# Reading an Interface Residue by Residue: A Nanobody Against a Bacterial P-II Protein

The target was a P-II family nitrogen regulator from Bacteria, one of a widespread family of signalling proteins that help cells coordinate nitrogen metabolism. The binder was a nanobody, a single antibody domain of 113 residues. Both the structures and the binding outcomes below were predictions generated from modelled complexes of the two chains; nothing was measured.

Target sequence: MKEIIAYIKPHKLSDVTLALQKVEGLRGISVSEVKGFGRREGQEHACKIDSLLDFAPYARIEIFCNDDLADKLISIVNEVAYTGIRGDGKIYVLNVQQAIKIGKGAINA

Starting binder sequence: EVQLVESGGGVVQPGGSLRLSCVASRITVSLRNMAWYRQTPGNQRDWLATIMPDGFSFYADSVKGRFTVSRDNAKNTVYLQMNSLRPEDTALYYCRDSTTDYWGQGTLVTVSS

Computed backbone of the complex, before any changes:
């Protein structure tokens, strides 16, 4: 089981969720509003970031999925959320060690 | 080097149809996420549609039901069928290999009476 966490520009949320809903086997999507700071990766020197002042609103999408579905979901989010303009966001992918349904035993991931 | 060449743009009346083509060289379109974008002056490029290697396709809400992305693997070509065109569809249309981030030069679509 994978956890996908995406931070995207808020105005892309509708198109991203619409595209994700078409994927067979998707169980659900959680969305929250956040404001994010970030260091721009690939800077020629990594000393510090003036971009800490780049506090901007983002939509945070969280998806739990089977391993075989993860690459497809990542590709959809990356494609749909892209604008080519600074601050398009970032996707994190994590392994889920354990999932437990409340009131039942452990669930195999 | 990868080349994507869009064609099929032109002037059309509202309610009309156009089919855009994107001919690729030095990549195989059936192995790539292939996408269509459009851009108006002074604005960012807007994503419209994507087709994945397995044939899965998905669309921006603004064009869903009017636009269809498809491909012809034998011709190494991606298409965008545009129906029920509106004046707000007027833009420069780009083909993109989203897998490796290559873009075509664009083809202009103008929807006006």
């Amino acid at each position: 089981m994978k956890e996908i966490i995406a931070y995207i520009k808020p105005h892309k949320l509708s198109d991203v969720t619409l595209a994700l809903q078409k994927v067979e086997g998707l169980r659900g999507i959680s969305v929250s509003e956040v404001k994010g700071f970030g260091r721009r990766e690939g800077q020629e020197h990594a000393c510090k970031i003036d971009s800490l002042l780049d506090f901007a609103p983002y939509a945070r999408i969280e998806i739990f999925c089977n391993d075989d579905l993860a690459d497809k979901l990542i590709s959809i989010v990356n494609e749909v959320a892209y604008t080519g303009i600074r601050g398009d966001g970032k996707i994190y992918v994590l392994n889920v060690q354990q999932a437990i349904k409340i009131g039942k035993g452990a669930i195999n991931a | 080097e990868v080349q994507l060449v869009e064609s099929g743009g032109g002037v059309v009346q509202p309610g009309g149809s156009l089919r855009l083509s994107c001919v690729a060289s030095r990549i195989t379109v059936s192995l790539r996420n292939m996408a269509w974008y459009r851009q108006t002056p002074g604005n960012q490029r807007d994503w419209l549609a994507t087709i994945m290697p397995d044939g899965f396709s998905f669309y921006a809400d603004s064009v869903k039901g009017r636009f269809t992305v498809s491909r012809d693997n034998a011709k190494n070509t991606v298409y965008l069928q545009m129906n029920s065109l509106r004046p707000e569809d007027t833009a420069l249309y780009y083909c993109r290999d989203s897998t490796t981030d290559y873009w075509g030069q664009g083809t202009l679509v103008t929807v006006s009476s």

Residues were numbered sequentially along each chain, so the binder's numbers do not follow an antibody numbering scheme.

In the starting model, the nanobody lay across two target helices and the loops beside them. Its second binding loop, CDR2, supplied much of the contact. Binder Phe58 sat among target Ala19, Ile76, Glu79 and Val80, a largely greasy patch. Binder Phe56 lay against Lys22, Val23 and Lys72, while binder Met52 rested on Lys72 and Ser75. Binder Asp54 formed a salt bridge with target Lys72, and the backbone of binder Ser57 hydrogen-bonded to target Lys22.

Around this core, binder Arg96 in CDR3 paired with target Glu79 and lay against target Tyr82, and binder Ser98 hydrogen-bonded to Glu79. The framework contributed too: binder Tyr37 and Trp47 both met Glu79, and the backbone of binder Asp61 hydrogen-bonded to target Asp15. The site therefore combined a nonpolar patch with charged residues of both signs.

Each mutant below was compared with the parent sequence, meaning the best design reached up to that point.

## 1. Tyr59His with Asp101Asn

The first mutant carried two edits, Tyr59His in CDR2 and Asp101Asn in CDR3. The predicted effect of the pair on affinity was beneficial, and the double mutant became the parent sequence. Before the change, binder Tyr59 only grazed target Leu18, and binder Asp101 only grazed target Tyr82. Afterwards, neither His59 nor Asn101 held a lasting contact with the target. The contacts therefore did not explain the gain, and because the edits arrived together, neither could be credited alone.

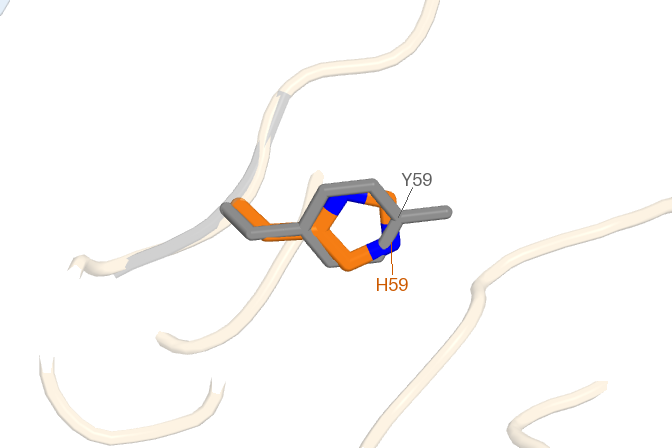
Tyr59His, with the old side chain in gray and the new one in orange; target residues would be blue, but none lay close enough to be drawn. The close-ups each come from a single predicted structure, whose polar contacts are dashed; only those that persist from model to model count as bonds in the text.

## 2. Thr50Glu

This mutant changed a single CDR2 residue, Thr50Glu. The predicted verdict was a severely impaired binder, so the parent sequence was kept. Binder Thr50 had rested against target Glu79 and hydrogen-bonded to it. With Glu50 in its place, the modelling no longer gave a dependable placement of the binder. A likely reason was charge: the edit brought a negative side chain up to a target residue that was itself negative, where a small, neutral, hydrogen-bonding one had been.

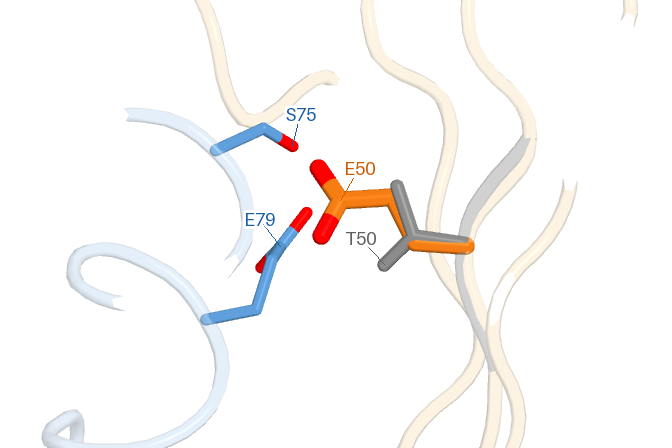
Thr50Glu beside target Ser75 and Glu79.

## 3. Phe58Lys

The edit here was Phe58Lys, in the middle of the CDR2 contact. If tested, this mutant would be expected to come out far behind the parent sequence, which remained unchanged. Binder Phe58 had been lying against target Ser75, Ile76 and Glu79, with Ala19 and Val80 close by. No reliable arrangement was predicted for Lys58. Although Glu79 might have offered a partner for a positive charge, the surroundings were mostly nonpolar, and the probable cost was that of placing a charged group where a greasy one had been.

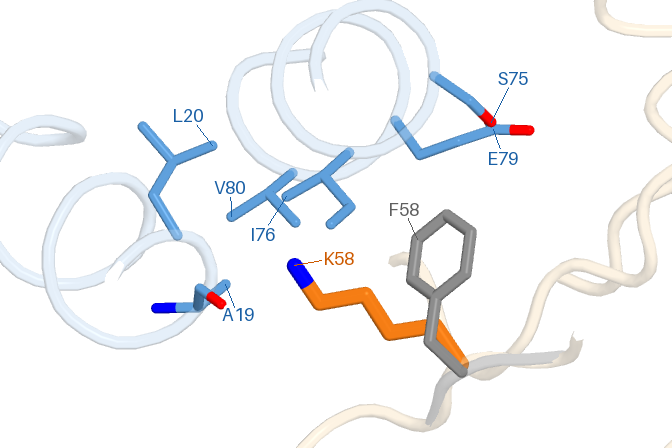
Phe58Lys among target Ala19, Leu20, Ser75, Ile76, Glu79 and Val80.

## 4. Asn33Gln with Met52Thr

Two edits were combined in this mutant: Asn33Gln in CDR1 and Met52Thr in CDR2. Their joint effect on affinity was predicted to be strongly detrimental, and the parent sequence stood. Binder Asn33 had made only marginal contact with target Ser75. Binder Met52 did more, lying along target Asp71, Lys72 and Ser75. The double mutant had no trustworthy predicted pose. The shorter, more polar Thr52 probably gave up some of methionine's nonpolar contact, but the pairing left the share of each edit unresolved.

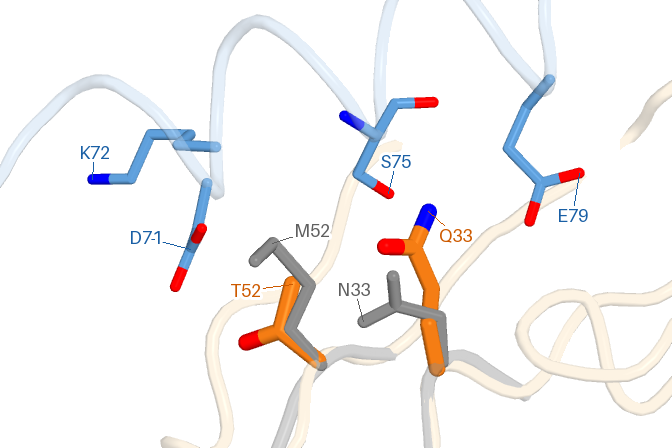
Met52Thr and Asn33Gln near target Asp71, Lys72, Ser75 and Glu79.

## 5. Ser57Leu

Ser57Leu replaced a small polar CDR2 residue with a larger nonpolar one. The predicted verdict was an equivalent binder, and the parent sequence was retained. In that parent, binder Ser57 had no lasting contact with the target; in the mutant, the backbone of Leu57 hydrogen-bonded to target Lys22.

Elsewhere, binder Tyr37 gained contact with Glu79, Trp47 with Asp15, and Gln44 formed a hydrogen bond to His11. Against these, binder Met52 lost its contacts with Asp71 and Ser75, and Phe58 lost Ser75. Gains and losses appeared roughly to offset one another, in keeping with the level result.

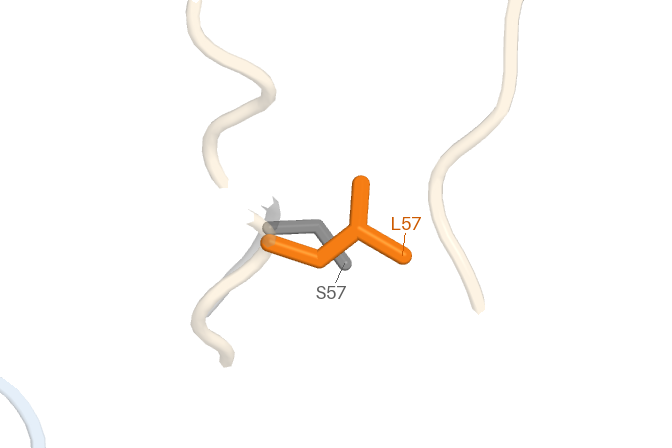
Ser57Leu, with no target residue close enough to be drawn.

## 6. Asn33Leu

This mutant returned to CDR1 with Asn33Leu. If tested, it would be expected to come out ahead of the parent sequence, and it took over as the new parent. The residue's own contact hardly changed: both Asn33 and Leu33 merely brushed target Ser75.

What changed was the pose, which shifted as a whole. Binder Trp47 now met target Asp15, Phe56 met Lys22, and Asp54 formed a salt bridge with Lys72. In exchange, Tyr37 lost its hydrogen bond to Glu79, and Met52 lost Asp71 and Ser75. The improvement may have come from this rearrangement, since Leu33 itself added no substantial contact.

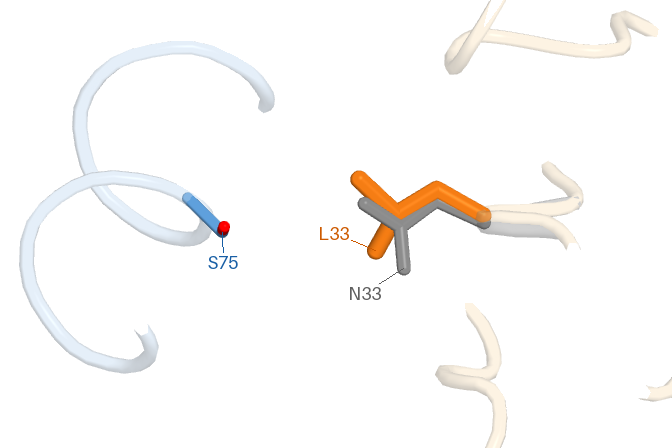
Asn33Leu near target Ser75.

## 7. Phe58Met

Phe58Met exchanged an aromatic side chain for a flexible, unbranched one that was also nonpolar. Its effect on affinity was predicted to be beneficial, and the mutant became the parent sequence. Binder Phe58 had touched target Ala19, Ile76, Glu79 and Val80; Met58 kept all of these except Glu79.

Nearby, binder Met52 gained Ile76 but lost Lys72, and the salt bridge between binder Arg96 and target Glu79 was no longer seen. The count of contacts did not rise, so they accounted for the gain only in part. Methionine's flexibility may have let it settle well against the nonpolar patch.

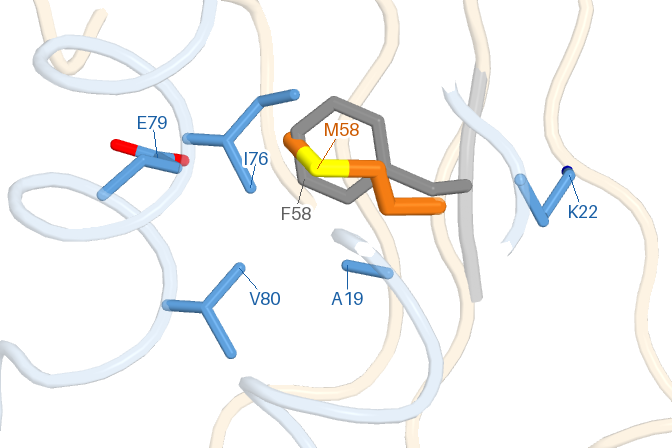
Phe58Met among target Ala19, Lys22, Ile76, Glu79 and Val80.

## 8. Ser57Glu

Here the edit was Ser57Glu, which added a negative charge to CDR2. The predicted verdict was an equivalent binder, so the parent sequence did not change. Before and after, the residue's backbone hydrogen-bonded to target Lys22. The new side chain made no salt bridge with that lysine in the model, despite their opposite charges. Because the retained bond came from the backbone, it did not depend directly on which side chain was present, a plausible reason for the small effect.

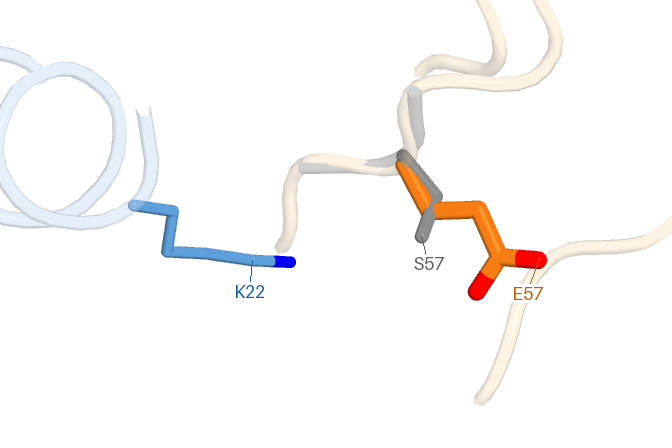
Ser57Glu beside target Lys22.

## 9. Phe56Tyr

Phe56Tyr added a hydroxyl group to an aromatic CDR2 residue. If tested, this mutant would be expected to come out level with the parent sequence, which was kept. Binder Tyr56 preserved every contact of Phe56, with target Lys22, Val23, Lys72 and Ile76. Its side chain also hydrogen-bonded to the backbone of target Ala19. At the same time, the backbone hydrogen bond from binder Ser57 to target Lys22 disappeared. One polar contact had in effect replaced another, which fitted the absence of a predicted net gain.

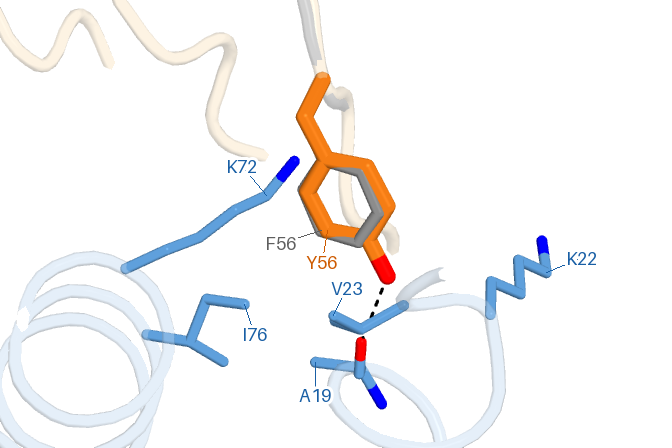
Phe56Tyr among target Ala19, Lys22, Val23, Lys72 and Ile76.

## 10. Arg96Leu

This mutant moved to CDR3 with Arg96Leu. The edit's predicted effect on affinity was strongly detrimental, and the parent sequence was left as it was. Binder Arg96 had lain against the aromatic ring of target Tyr82, close to the acidic Glu79. Once leucine replaced it, the binder could no longer be placed with any assurance. Leucine was nonpolar but had neither arginine's positive charge nor its flat end group, and either loss could have mattered beside an aromatic ring and an acid.

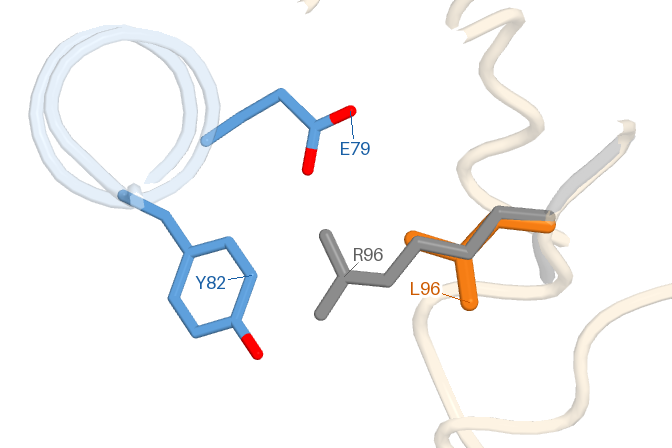
Arg96Leu near target Glu79 and Tyr82.

## 11. Ala35Pro with Arg96Lys

Two edits were made together: Ala35Pro in CDR1 and Arg96Lys in CDR3. The predicted verdict on the double mutant was a severely impaired binder, and the parent sequence remained in place. Binder Ala35 had made only slight contact with target Glu79, whereas Arg96 lay against Tyr82. No dependable pose emerged for the mutant. Lysine preserved the positive charge but not arginine's flat end group, while proline could have restricted the backbone of CDR1. Either edit might have been responsible, and this mutant could not separate them.

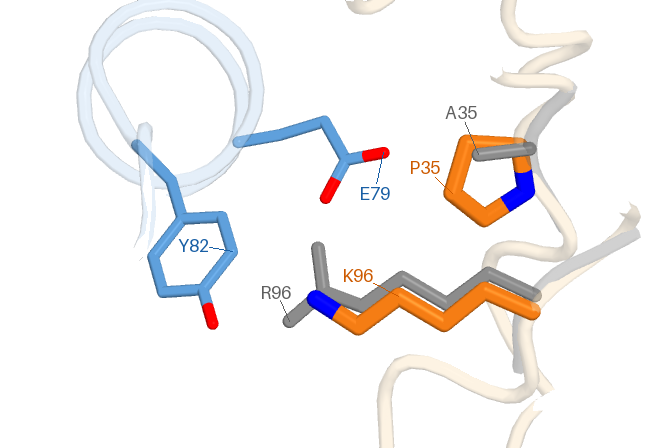
Arg96Lys and Ala35Pro near target Glu79 and Tyr82.

## 12. Met58Arg

Met58Arg placed a long, positively charged side chain at the centre of CDR2. If tested, the mutant would be expected to come out far behind the parent sequence, which was carried on unaltered. Binder Met58 had been in contact with target Ala19, Ile76 and Val80, all nonpolar. The model offered no convincing placement for Arg58. The likely explanation was the one suggested for lysine at this position: a charged group was poorly suited to surroundings that offered mainly greasy contact.

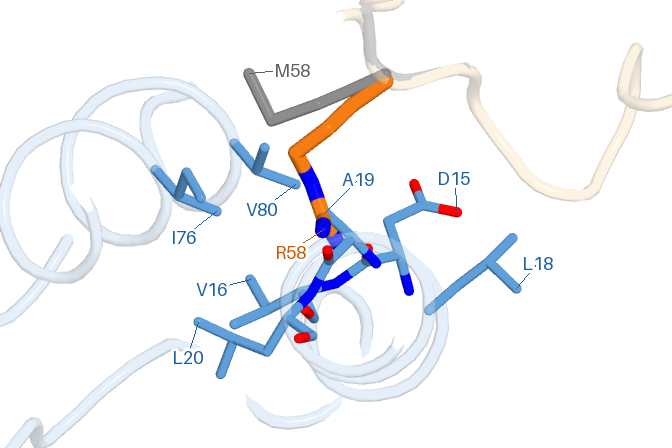
Met58Arg among target Asp15, Val16, Leu18, Ala19, Leu20, Ile76 and Val80.

## 13. Met58Leu

Met58Leu was a milder change, from one nonpolar side chain to another. Even so, its effect on affinity was predicted to be strongly detrimental, and the parent sequence was retained. Binder Leu58 kept target Ala19 and Ile76 but lost Val80. The backbone bond from binder Ser57 to Lys22 was also lost, as was the contact between binder Lys64 and target Leu18.

Some contacts were gained: binder Tyr37 hydrogen-bonded to Glu79 and met Tyr82, and Met52 regained Lys72. Leucine's shorter, branched shape may have filled the patch less well, but the contacts did not fully explain so large a predicted drop.

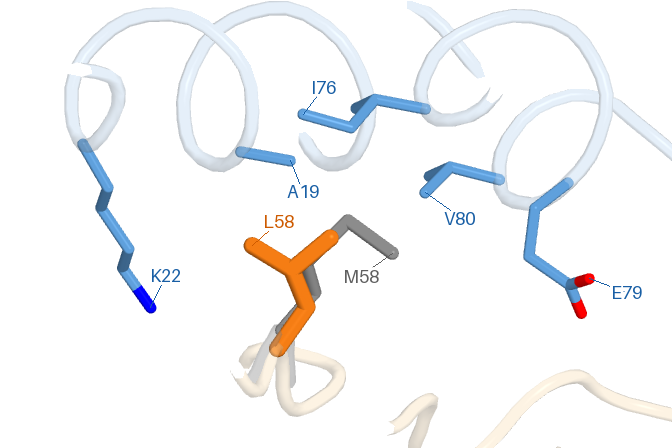
Met58Leu among target Ala19, Lys22, Ile76, Glu79 and Val80.

## 14. Leu33Tyr

The edit Leu33Tyr put a large aromatic residue into CDR1. The predicted verdict was an impaired binder, by a clear though not extreme margin, and the parent sequence was kept. Binder Leu33 had only skimmed target Glu79. Tyr33 did visibly more, resting against target Ser75 and hydrogen-bonding to it, but binder Met52 lost its contact with Ile76. The added bulk may have disturbed its neighbourhood. The case showed that a new hydrogen bond need not improve the predicted binding of the whole interface.

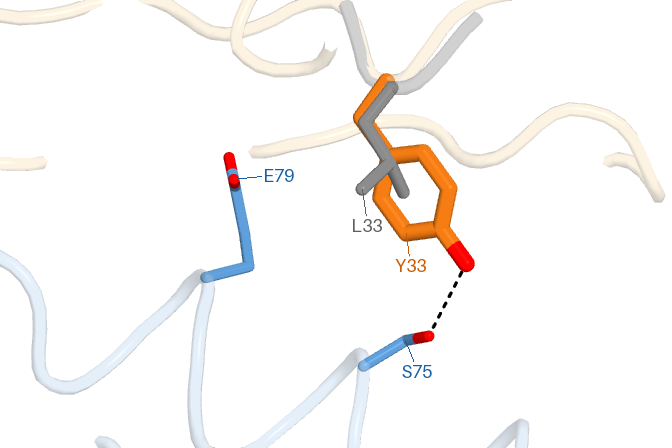
Leu33Tyr near target Ser75 and Glu79.

## 15. Arg96Val

Arg96Val tried a small, branched, nonpolar residue in CDR3. If tested, it would be expected to come out far behind the parent sequence, which stayed in force. The contact at stake was again that of binder Arg96 against target Tyr82, and the modelling did not settle on a credible pose for the mutant. Valine was shorter than arginine and uncharged, so it probably could not replace either the reach or the charge that arginine brought to this corner of the site.

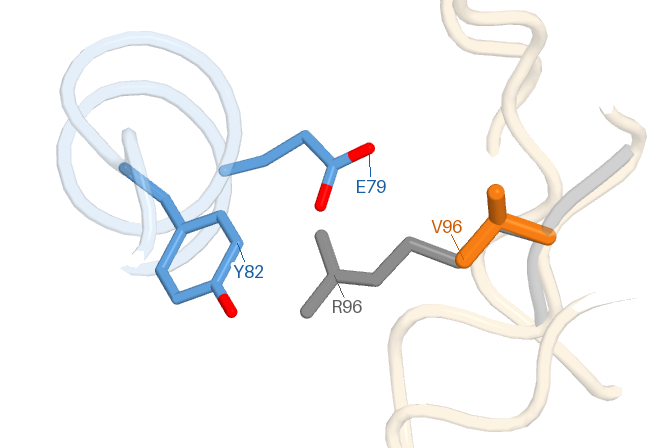
Arg96Val near target Glu79 and Tyr82.

## 16. Leu33Tyr with Ser57Tyr

This mutant combined Leu33Tyr in CDR1 with Ser57Tyr in CDR2. The pair's effect on affinity was predicted to be strongly detrimental, and the parent sequence was unchanged. Binder Leu33 had made little contact with Glu79, and the backbone of binder Ser57 had hydrogen-bonded to Lys22. The double mutant lacked a reliable predicted pose.

Leu33Tyr alone had been predicted to weaken binding less severely. The further loss therefore appeared only when Ser57Tyr was added, though whether Tyr57 was harmful alone or only in this combination remained open.

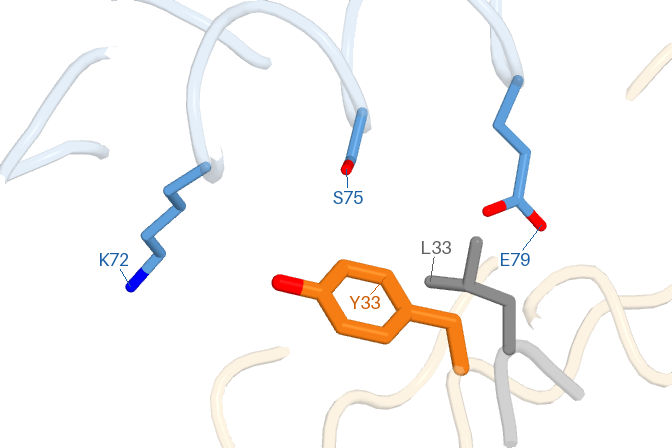
Leu33Tyr near target Lys72, Ser75 and Glu79.

## 17. Met52Ser with Ser57Trp

Two CDR2 edits were joined here, Met52Ser and Ser57Trp. The predicted verdict was a severely impaired binder, and the parent sequence held its place. Binder Met52 had lain against target Ile76, and the backbone of binder Ser57 had bonded to Lys22. Neither interaction could be relied on in the mutant, whose placement was uncertain. Serine was too small and polar to match methionine's nonpolar contact, while tryptophan added considerable bulk. Both were possible causes, and the pair did not distinguish them.

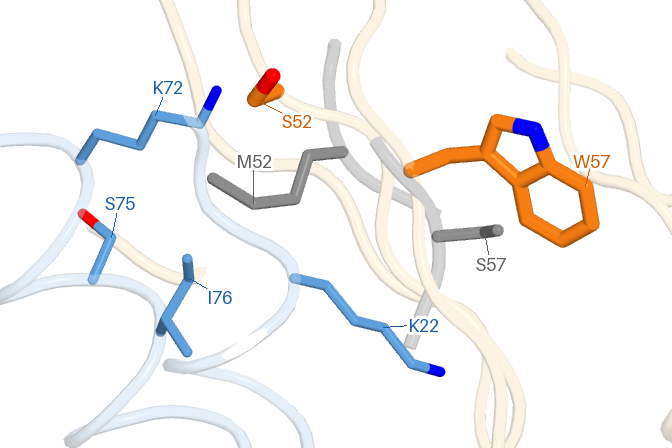
Met52Ser and Ser57Trp near target Lys22, Lys72, Ser75 and Ile76.

## 18. Asp54Asn

Asp54Asn removed one negative charge from CDR2 while keeping the side chain's size almost the same. If tested, this mutant would be expected to come out far behind the parent sequence, which was again retained. Binder Asp54 had formed a salt bridge with target Lys72. Asn54 was neutral and could not do so, and no secure pose was predicted. Since size barely changed, the lost charge was the most probable reason.

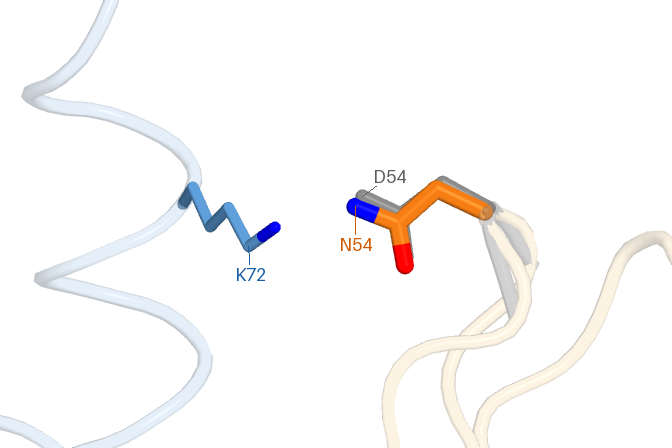
Asp54Asn beside target Lys72.

## The final design

The best design overall was the parent sequence established by Phe58Met. It differed from the starting binder by Tyr59His, Asp101Asn, Asn33Leu and Phe58Met, and was predicted to bind far better than that starting point.

Final binder sequence: EVQLVESGGGVVQPGGSLRLSCVASRITVSLRLMAWYRQTPGNQRDWLATIMPDGFSMHADSVKGRFTVSRDNAKNTVYLQMNSLRPEDTALYYCRDSTTNYWGQGTLVTVSS

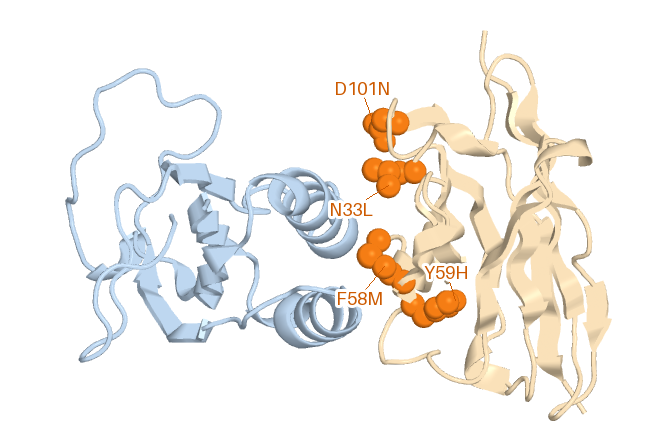
The whole final complex, with the target in pale blue, the binder in pale orange and the side chains that differ from the start as orange spheres.

## What this target wanted from a binder

The predictions favored a nonpolar side chain at binder position 58, facing target Ala19, Ile76 and Val80. Methionine was preferred to phenylalanine, and leucine was much poorer than methionine, so greasiness alone was not enough. Lysine and arginine were both strongly disfavored. Position 56 suited an aromatic residue, with phenylalanine and tyrosine predicted to be equivalent.

Charge mattered around this patch. Position 54 called for an acid to pair with target Lys72. Position 50, next to target Glu79, favored threonine over an acid. At position 96, beside Tyr82 and Glu79, arginine was strongly preferred to leucine or valine; lysine looked unpromising but was tried only alongside Ala35Pro.

Position 33 favored leucine over asparagine and tyrosine, even though it made little direct contact. Position 57 accepted leucine or glutamate, consistent with its contact coming from the backbone, while tyrosine and tryptophan appeared only in pairs that fared badly. Methionine was kept at position 52, but its replacements were never tested alone. The benefit of His59 and Asn101 likewise belonged to the pair.

Binder Trp47, Asp61, Lys64 and Ser98 also touched the target in the final model, but they were never varied, so their importance remained untested. For further designs, the predictions favored preserving the nonpolar centre and the matched charges around it, and avoiding charge in the greasy patch or an acid against Glu79.